Student: The target is WD repeat-containing protein DWA2 from Arabidopsis thaliana: MQGGSSGIGYGLKYQARCISDVKADRDHTSFLTGTLSLKEENEVHLLRLSSGGSELLCEGLFSHPNEIWDLASSPFDQRIFSTVFSTGDSYGAAIWQIPEPYGQSNSSTLECVASLDAHVGKINCVLWCPSGNSDKLISMDEQNLVFWSLDSSKKSAEVLSKESAGMRHSLSGGAWNPHDVNSVAATSESSIQFWDLRTMKKNNSIERAHVRNVDYNLKREHILVSADDESGIHLWDLRKTKFPVQELPGHTHWTWAVRCNPEYEELILSVGTDSAVNLWFASASSEHKTSESPVEASRQRVNPLLNSYTDYEDSVYGLAWSSREPWIFASLSYDGRVVIESVKPFLPRR

The starting binder is this nanobody, numbered sequentially rather than by an antibody scheme: QLQLVESGGGLVQAGGSLRLSCTASGQTYEMGWFRQGPGKEREFVADIDPSGGSTYYADSVKGRFTISRDNAKNTLYLQMNSLKSEDTAVYYCAAEGWHYGLDYWGKGTRVTVSS

Tutor: No experiment stands behind these structures or binding outcomes; all are predictions.

Student: How would mutating the binder's Glu30 to Thr and Asp47 to Trp change its engagement with the target?

Tutor: Predicted engagement is about the same, so the start remains the parent, the design we build on. Glu30 forms a salt bridge with the target's Arg17, and both original residues hydrogen-bond to its Tyr334. The variant cannot be placed reliably, so contacts don't explain the tie.

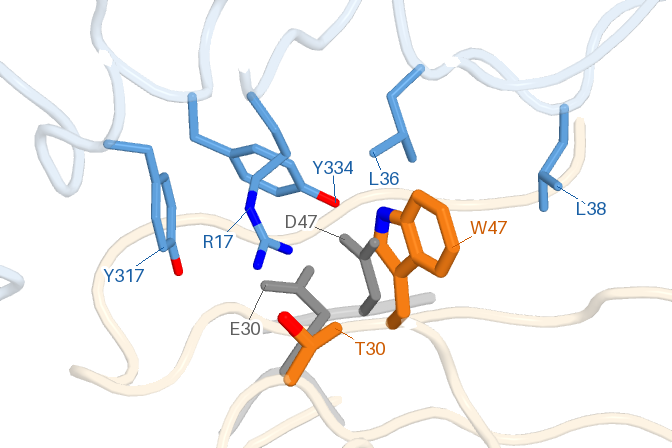
Glu30 to Thr and Asp47 to Trp, with old side chains gray, new ones orange, and target residues including Arg17, Leu38 and Tyr334 blue. Dashes in these pictures mark polar contacts in a single prediction; only those that persist from model to model count as bonds in the text.

Student: Is the variant with Gln27 to Lys and Ser51 to Leu worse at binding than the parent?

Tutor: Yes, it is predicted to be worse. In the parent, Gln27 hydrogen-bonds to the target's Asp229, and Ser51 to the backbone of its Thr273. Leucine has no hydroxyl to offer, which may matter, but the new pose is uncertain and either mutation could be responsible.

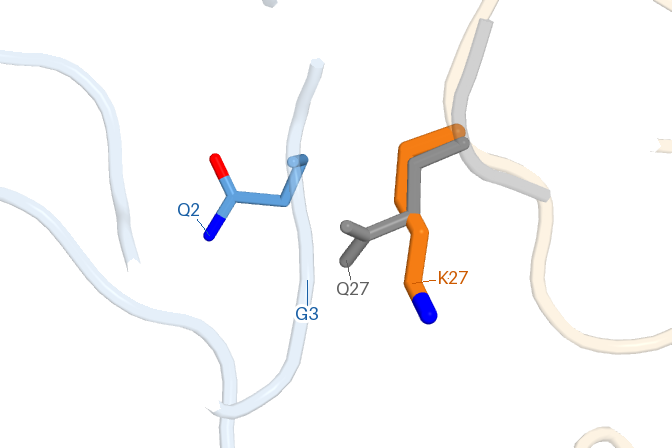
Gln27 to Lys, with the old binder overlaid on the new pose and target residues Gln2 and Gly3.

Student: I'm worried Gln27 to Ser with Leu102 to Tyr might wreck binding. Should I be?

Tutor: Binding is predicted to worsen, so neither is kept. Serine may be too short to reach the target's Asp229 and Trp254, and tyrosine may fit poorly where Leu102 rests against its Leu38. Without a dependable pose, both remain guesses.

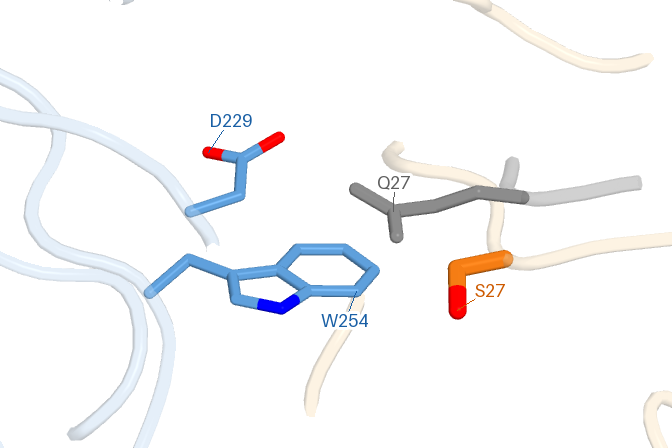
Gln27 to Ser, with target residues Asp229 and Trp254.

Student: Does the variant with Gln27 to Arg and His99 to Ser hold on more tightly?

Tutor: By prediction, yes, and it becomes the parent. Arg27 still lies against the target's Trp254, but now reaches His210 and forms salt bridges with Asp229 and Glu230. Ser99 trades histidine's broader contacts around the target's Asn124, Ser170 and Ser172 for a hydrogen bond to Glu142. A long cation plausibly suits the Asp229 patch, though this round cannot separate the mutations.

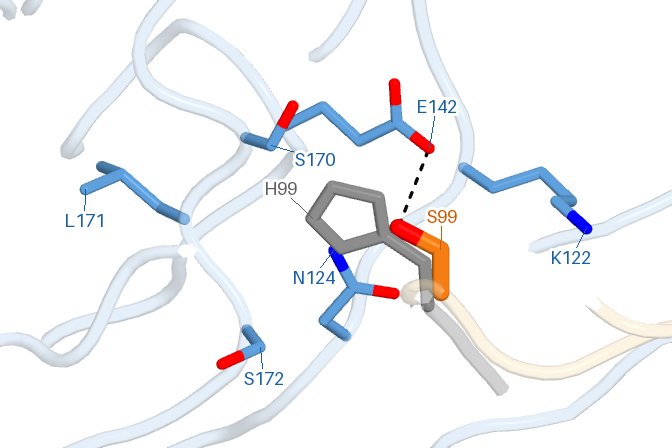
His99 to Ser, with target residues Asn124, Glu142, Ser170 and Ser172.

Student: Will Trp98 to Tyr let the binder engage more strongly?

Tutor: No, less strongly in the prediction, so Trp98 stays. It nestles among the target's Ser172, Ser188, Glu189, His210, Val211 and Arg212. Tyrosine keeps most of that and adds hydrogen bonds to the target's backbone, but loses the Ser172 hydrogen bond and the packing against Arg212. The larger ring probably fills this site better.

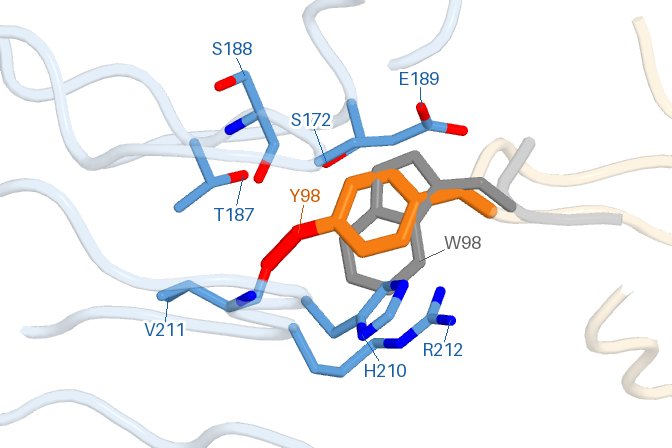
Trp98 to Tyr, with target residues Ser172, Glu189, His210 and Arg212.

Student: Would Arg27 to Gln with Glu96 to Asp make binding weaker than the parent's, or stronger?

Tutor: Much weaker, the prediction says, and both are dropped. There is no trustworthy pose, but neutral glutamine cannot keep the salt bridges to the target's Asp229 and Glu230. Aspartate may also fall short of the target's Arg17, which Glu96 pairs with.

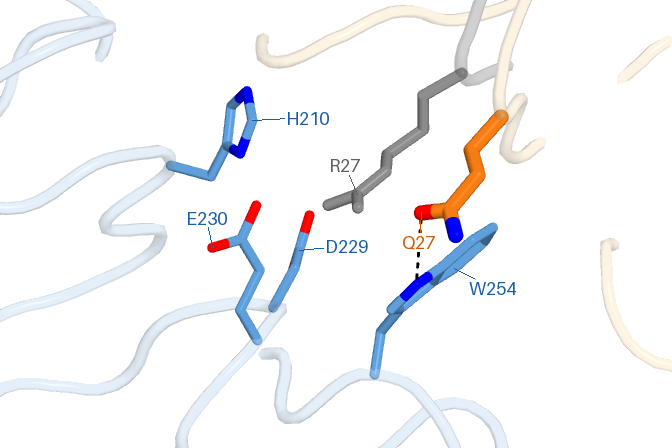
Arg27 to Gln, with target residues His210, Asp229, Glu230 and Trp254.

Student: How would Arg27 to Glu change engagement?

Tutor: It sharply weakens predicted engagement, so Arg27 stays. The variant's placement is uncertain, but an acid would likely be repelled by the target's Asp229 and Glu230, which attract arginine. Because this mutation comes alone, it shows that position 27 itself matters.

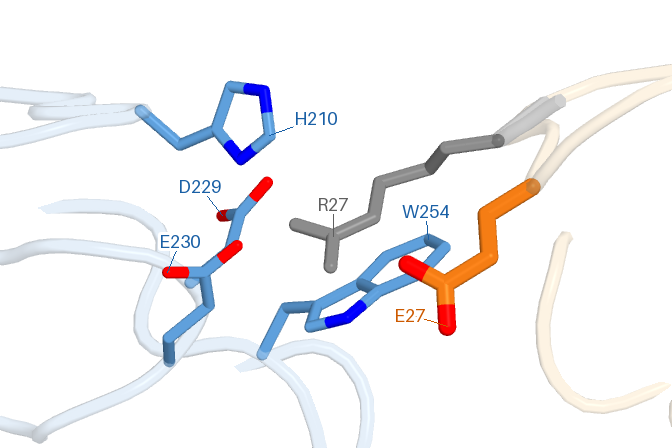
Arg27 to Glu, with target residues His210, Asp229, Glu230 and Trp254.

Student: Is the Asp47 to Arg variant worse at binding than the parent?

Tutor: No, it's predicted to be far better, and becomes the parent. Asp47 only grazes the target's Leu38 and Tyr334, whereas arginine settles against Tyr334. The binder's Ser54 and Tyr56 lose hydrogen bonds to the target's Asp314, so contacts alone hardly explain so large a gain. Replacing negative charge with positive near Asp314 may contribute.

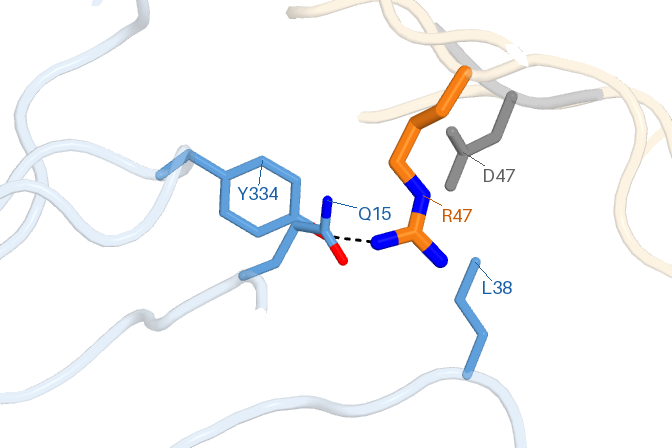
Asp47 to Arg, with target residues Gln15, Leu38 and Tyr334.

Student: Should I worry that Trp98 to Asn might wreck binding?

Tutor: Yes, binding is predicted to worsen greatly, and the parent stands. Asparagine hydrogen-bonds to the target's Ser170 but gives up all of tryptophan's packing, including that against Glu189, His210 and Arg212. Together with the milder loss for tyrosine, this suggests that polar contacts cannot replace a broad ring here.

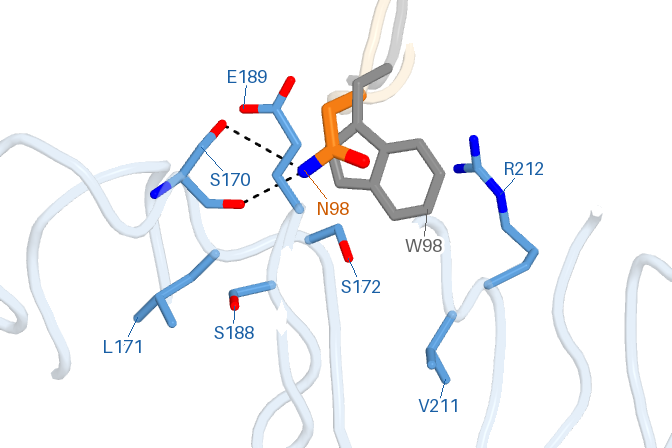
Trp98 to Asn, with target residues Ser170, Ser172, Glu189 and Arg212.

Student: Does the Ser54 to Tyr variant hold the target more tightly?

Tutor: Seemingly not; its modelled grip loosens, so serine stays. Tyrosine spreads over the target's Ser275, Glu313 and Asp314 but loses serine's hydrogen bond to the Glu313 backbone. The binder's Ser51 also loses its bond to the target's Thr273, so the extra bulk may unseat this loop.

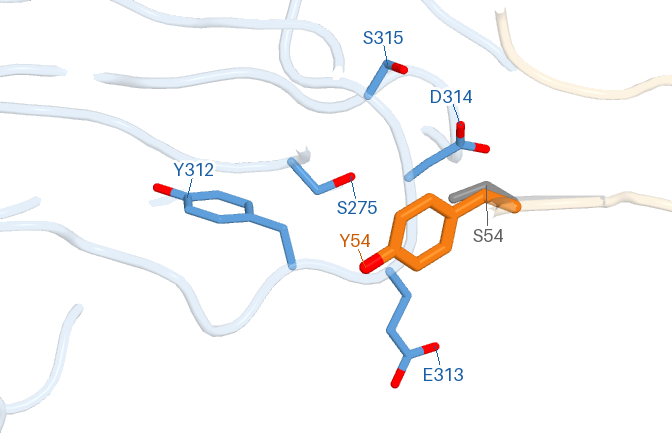
Ser54 to Tyr, with target residues Ser275, Glu313 and Asp314.

Student: Will Asp49 to Asn let the binder engage more strongly?

Tutor: Yes, more strongly by prediction, making this the parent. Asp49 hydrogen-bonds to the target's Ser315 but sits near its Asp314, another negative charge. Asparagine keeps that bond, removes the like-charge pairing and adds a bond to the target's Thr273 backbone. A neutral amide of similar size, able to donate hydrogen bonds, seems to suit the spot.

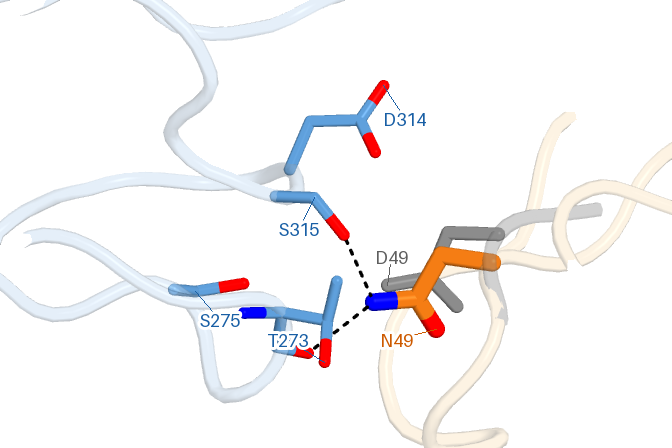
Asp49 to Asn, with target residues Thr273, Asp314 and Ser315.

Student: Would the Tyr100 to His variant bind more weakly than the parent, or more strongly?

Tutor: Probably neither; they are computed to be roughly equal, and Tyr100 is retained. Both rings lie against the target's Trp69 and Lys122 and hydrogen-bond to its Ile123 backbone. Histidine exchanges packing against Val84 and Ile123 for Asn124, apparently an even trade.

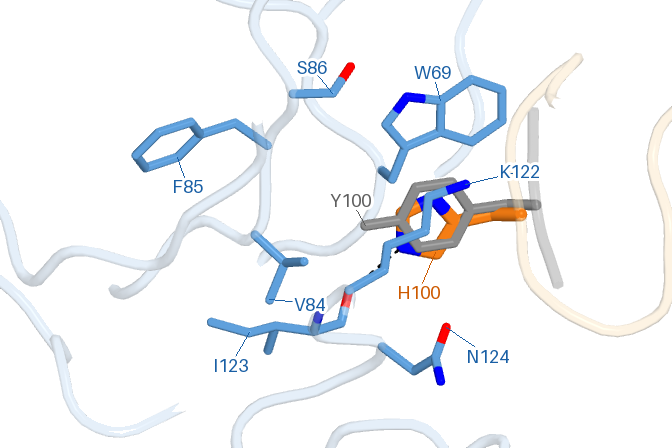
Tyr100 to His, with target residues Trp69, Val84, Lys122, Ile123 and Asn124.

Student: How would Tyr29 to Arg with Ser54 to Arg change engagement?

Tutor: They weaken predicted engagement, so neither is kept. Arg29 still touches the target's Trp254 and Trp256, but loses tyrosine's hydrogen bond to Asp229 and brings positive charge beside Arg212, which loses contact with the binder's Trp98. Arg54 bonds to the target's backbone at Tyr312 instead of Glu313. Repulsion is a plausible cause, but neither mutation is tested alone.

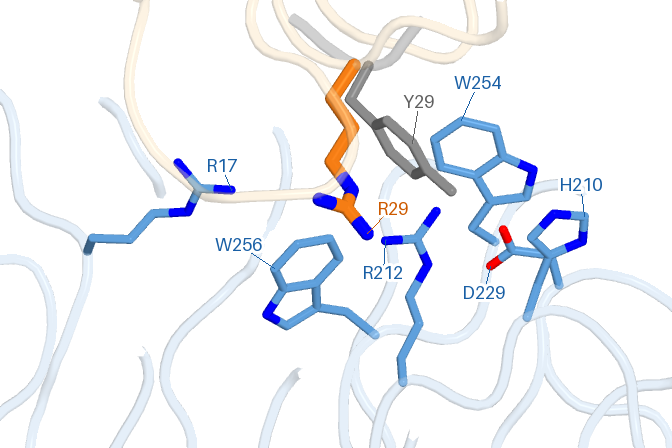
Tyr29 to Arg, with target residues Arg212, Asp229, Trp254 and Trp256.

Student: Is the variant with Tyr29 to Lys and Ser51 to Asn worse at binding than the parent?

Tutor: Yes, far worse in the prediction, and it is set aside. Lys29 loses the bond to the target's Asp229 and sits near its positively charged Arg17 and Arg212, while the binder's Arg27 loses packing against the target's His210 and Trp254. Asn51 preserves serine's contacts with the target's His253 and Thr273, so suspicion falls on lysine, without proof.

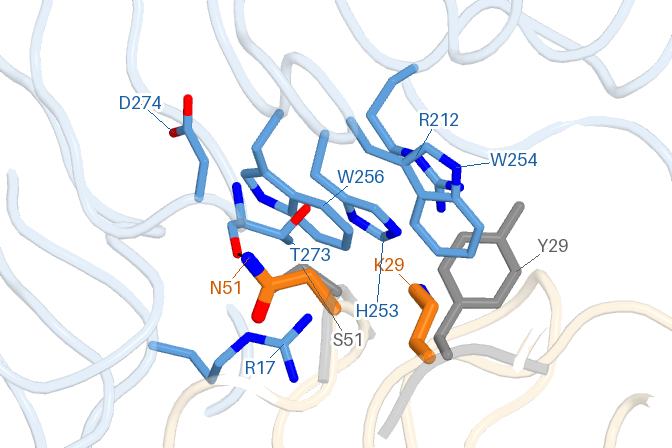
Tyr29 to Lys and Ser51 to Asn, with target residues Arg17, Arg212, His253, Trp254 and Thr273.

Student: Which design comes out best overall?

Tutor: The one carrying Gln27 to Arg, Asp47 to Arg, Asp49 to Asn and His99 to Ser, predicted to bind far better than the start: QLQLVESGGGLVQAGGSLRLSCTASGRTYEMGWFRQGPGKEREFVARINPSGGSTYYADSVKGRFTISRDNAKNTLYLQMNSLKSEDTAVYYCAAEGWSYGLDYWGKGTRVTVSS

Its interface is modelled with confidence, and here Arg47 also forms a salt bridge with the target's Asp314.

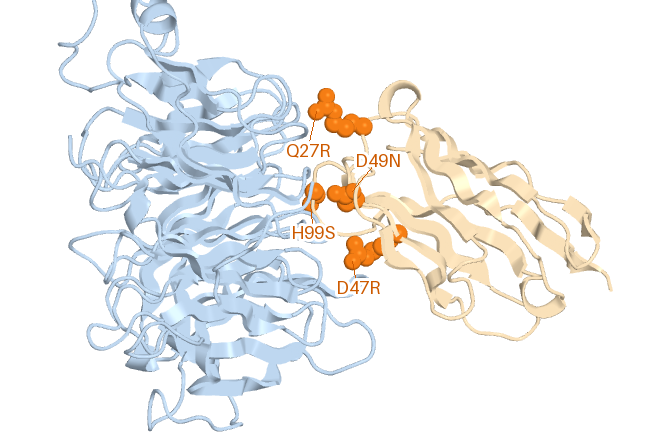
The final complex, with the target pale blue, the binder pale orange and side chains that differ from the start as orange spheres.

Student: So what does this target want from a binder?

Tutor: The predictions favor matching charge locally: arginine at binder position 27 for the target's Asp229 and Glu230, and arginine at 47 with neutral asparagine at 49 near its Asp314. The binder's Glu96 and Asp103 pair with the target's Arg17 and Lys122, though neither is tested alone.

They also favor rings where the target offers packing: tryptophan at binder position 98, probably tyrosine at 29, and either tyrosine or histidine at 100. Serines at 51 and 54 supply hydrogen bonds to the target's backbone. They argue against an acid at 27, 47 or 49, a smaller residue at 98, bulk at 54 and, less certainly, positive charge at 29.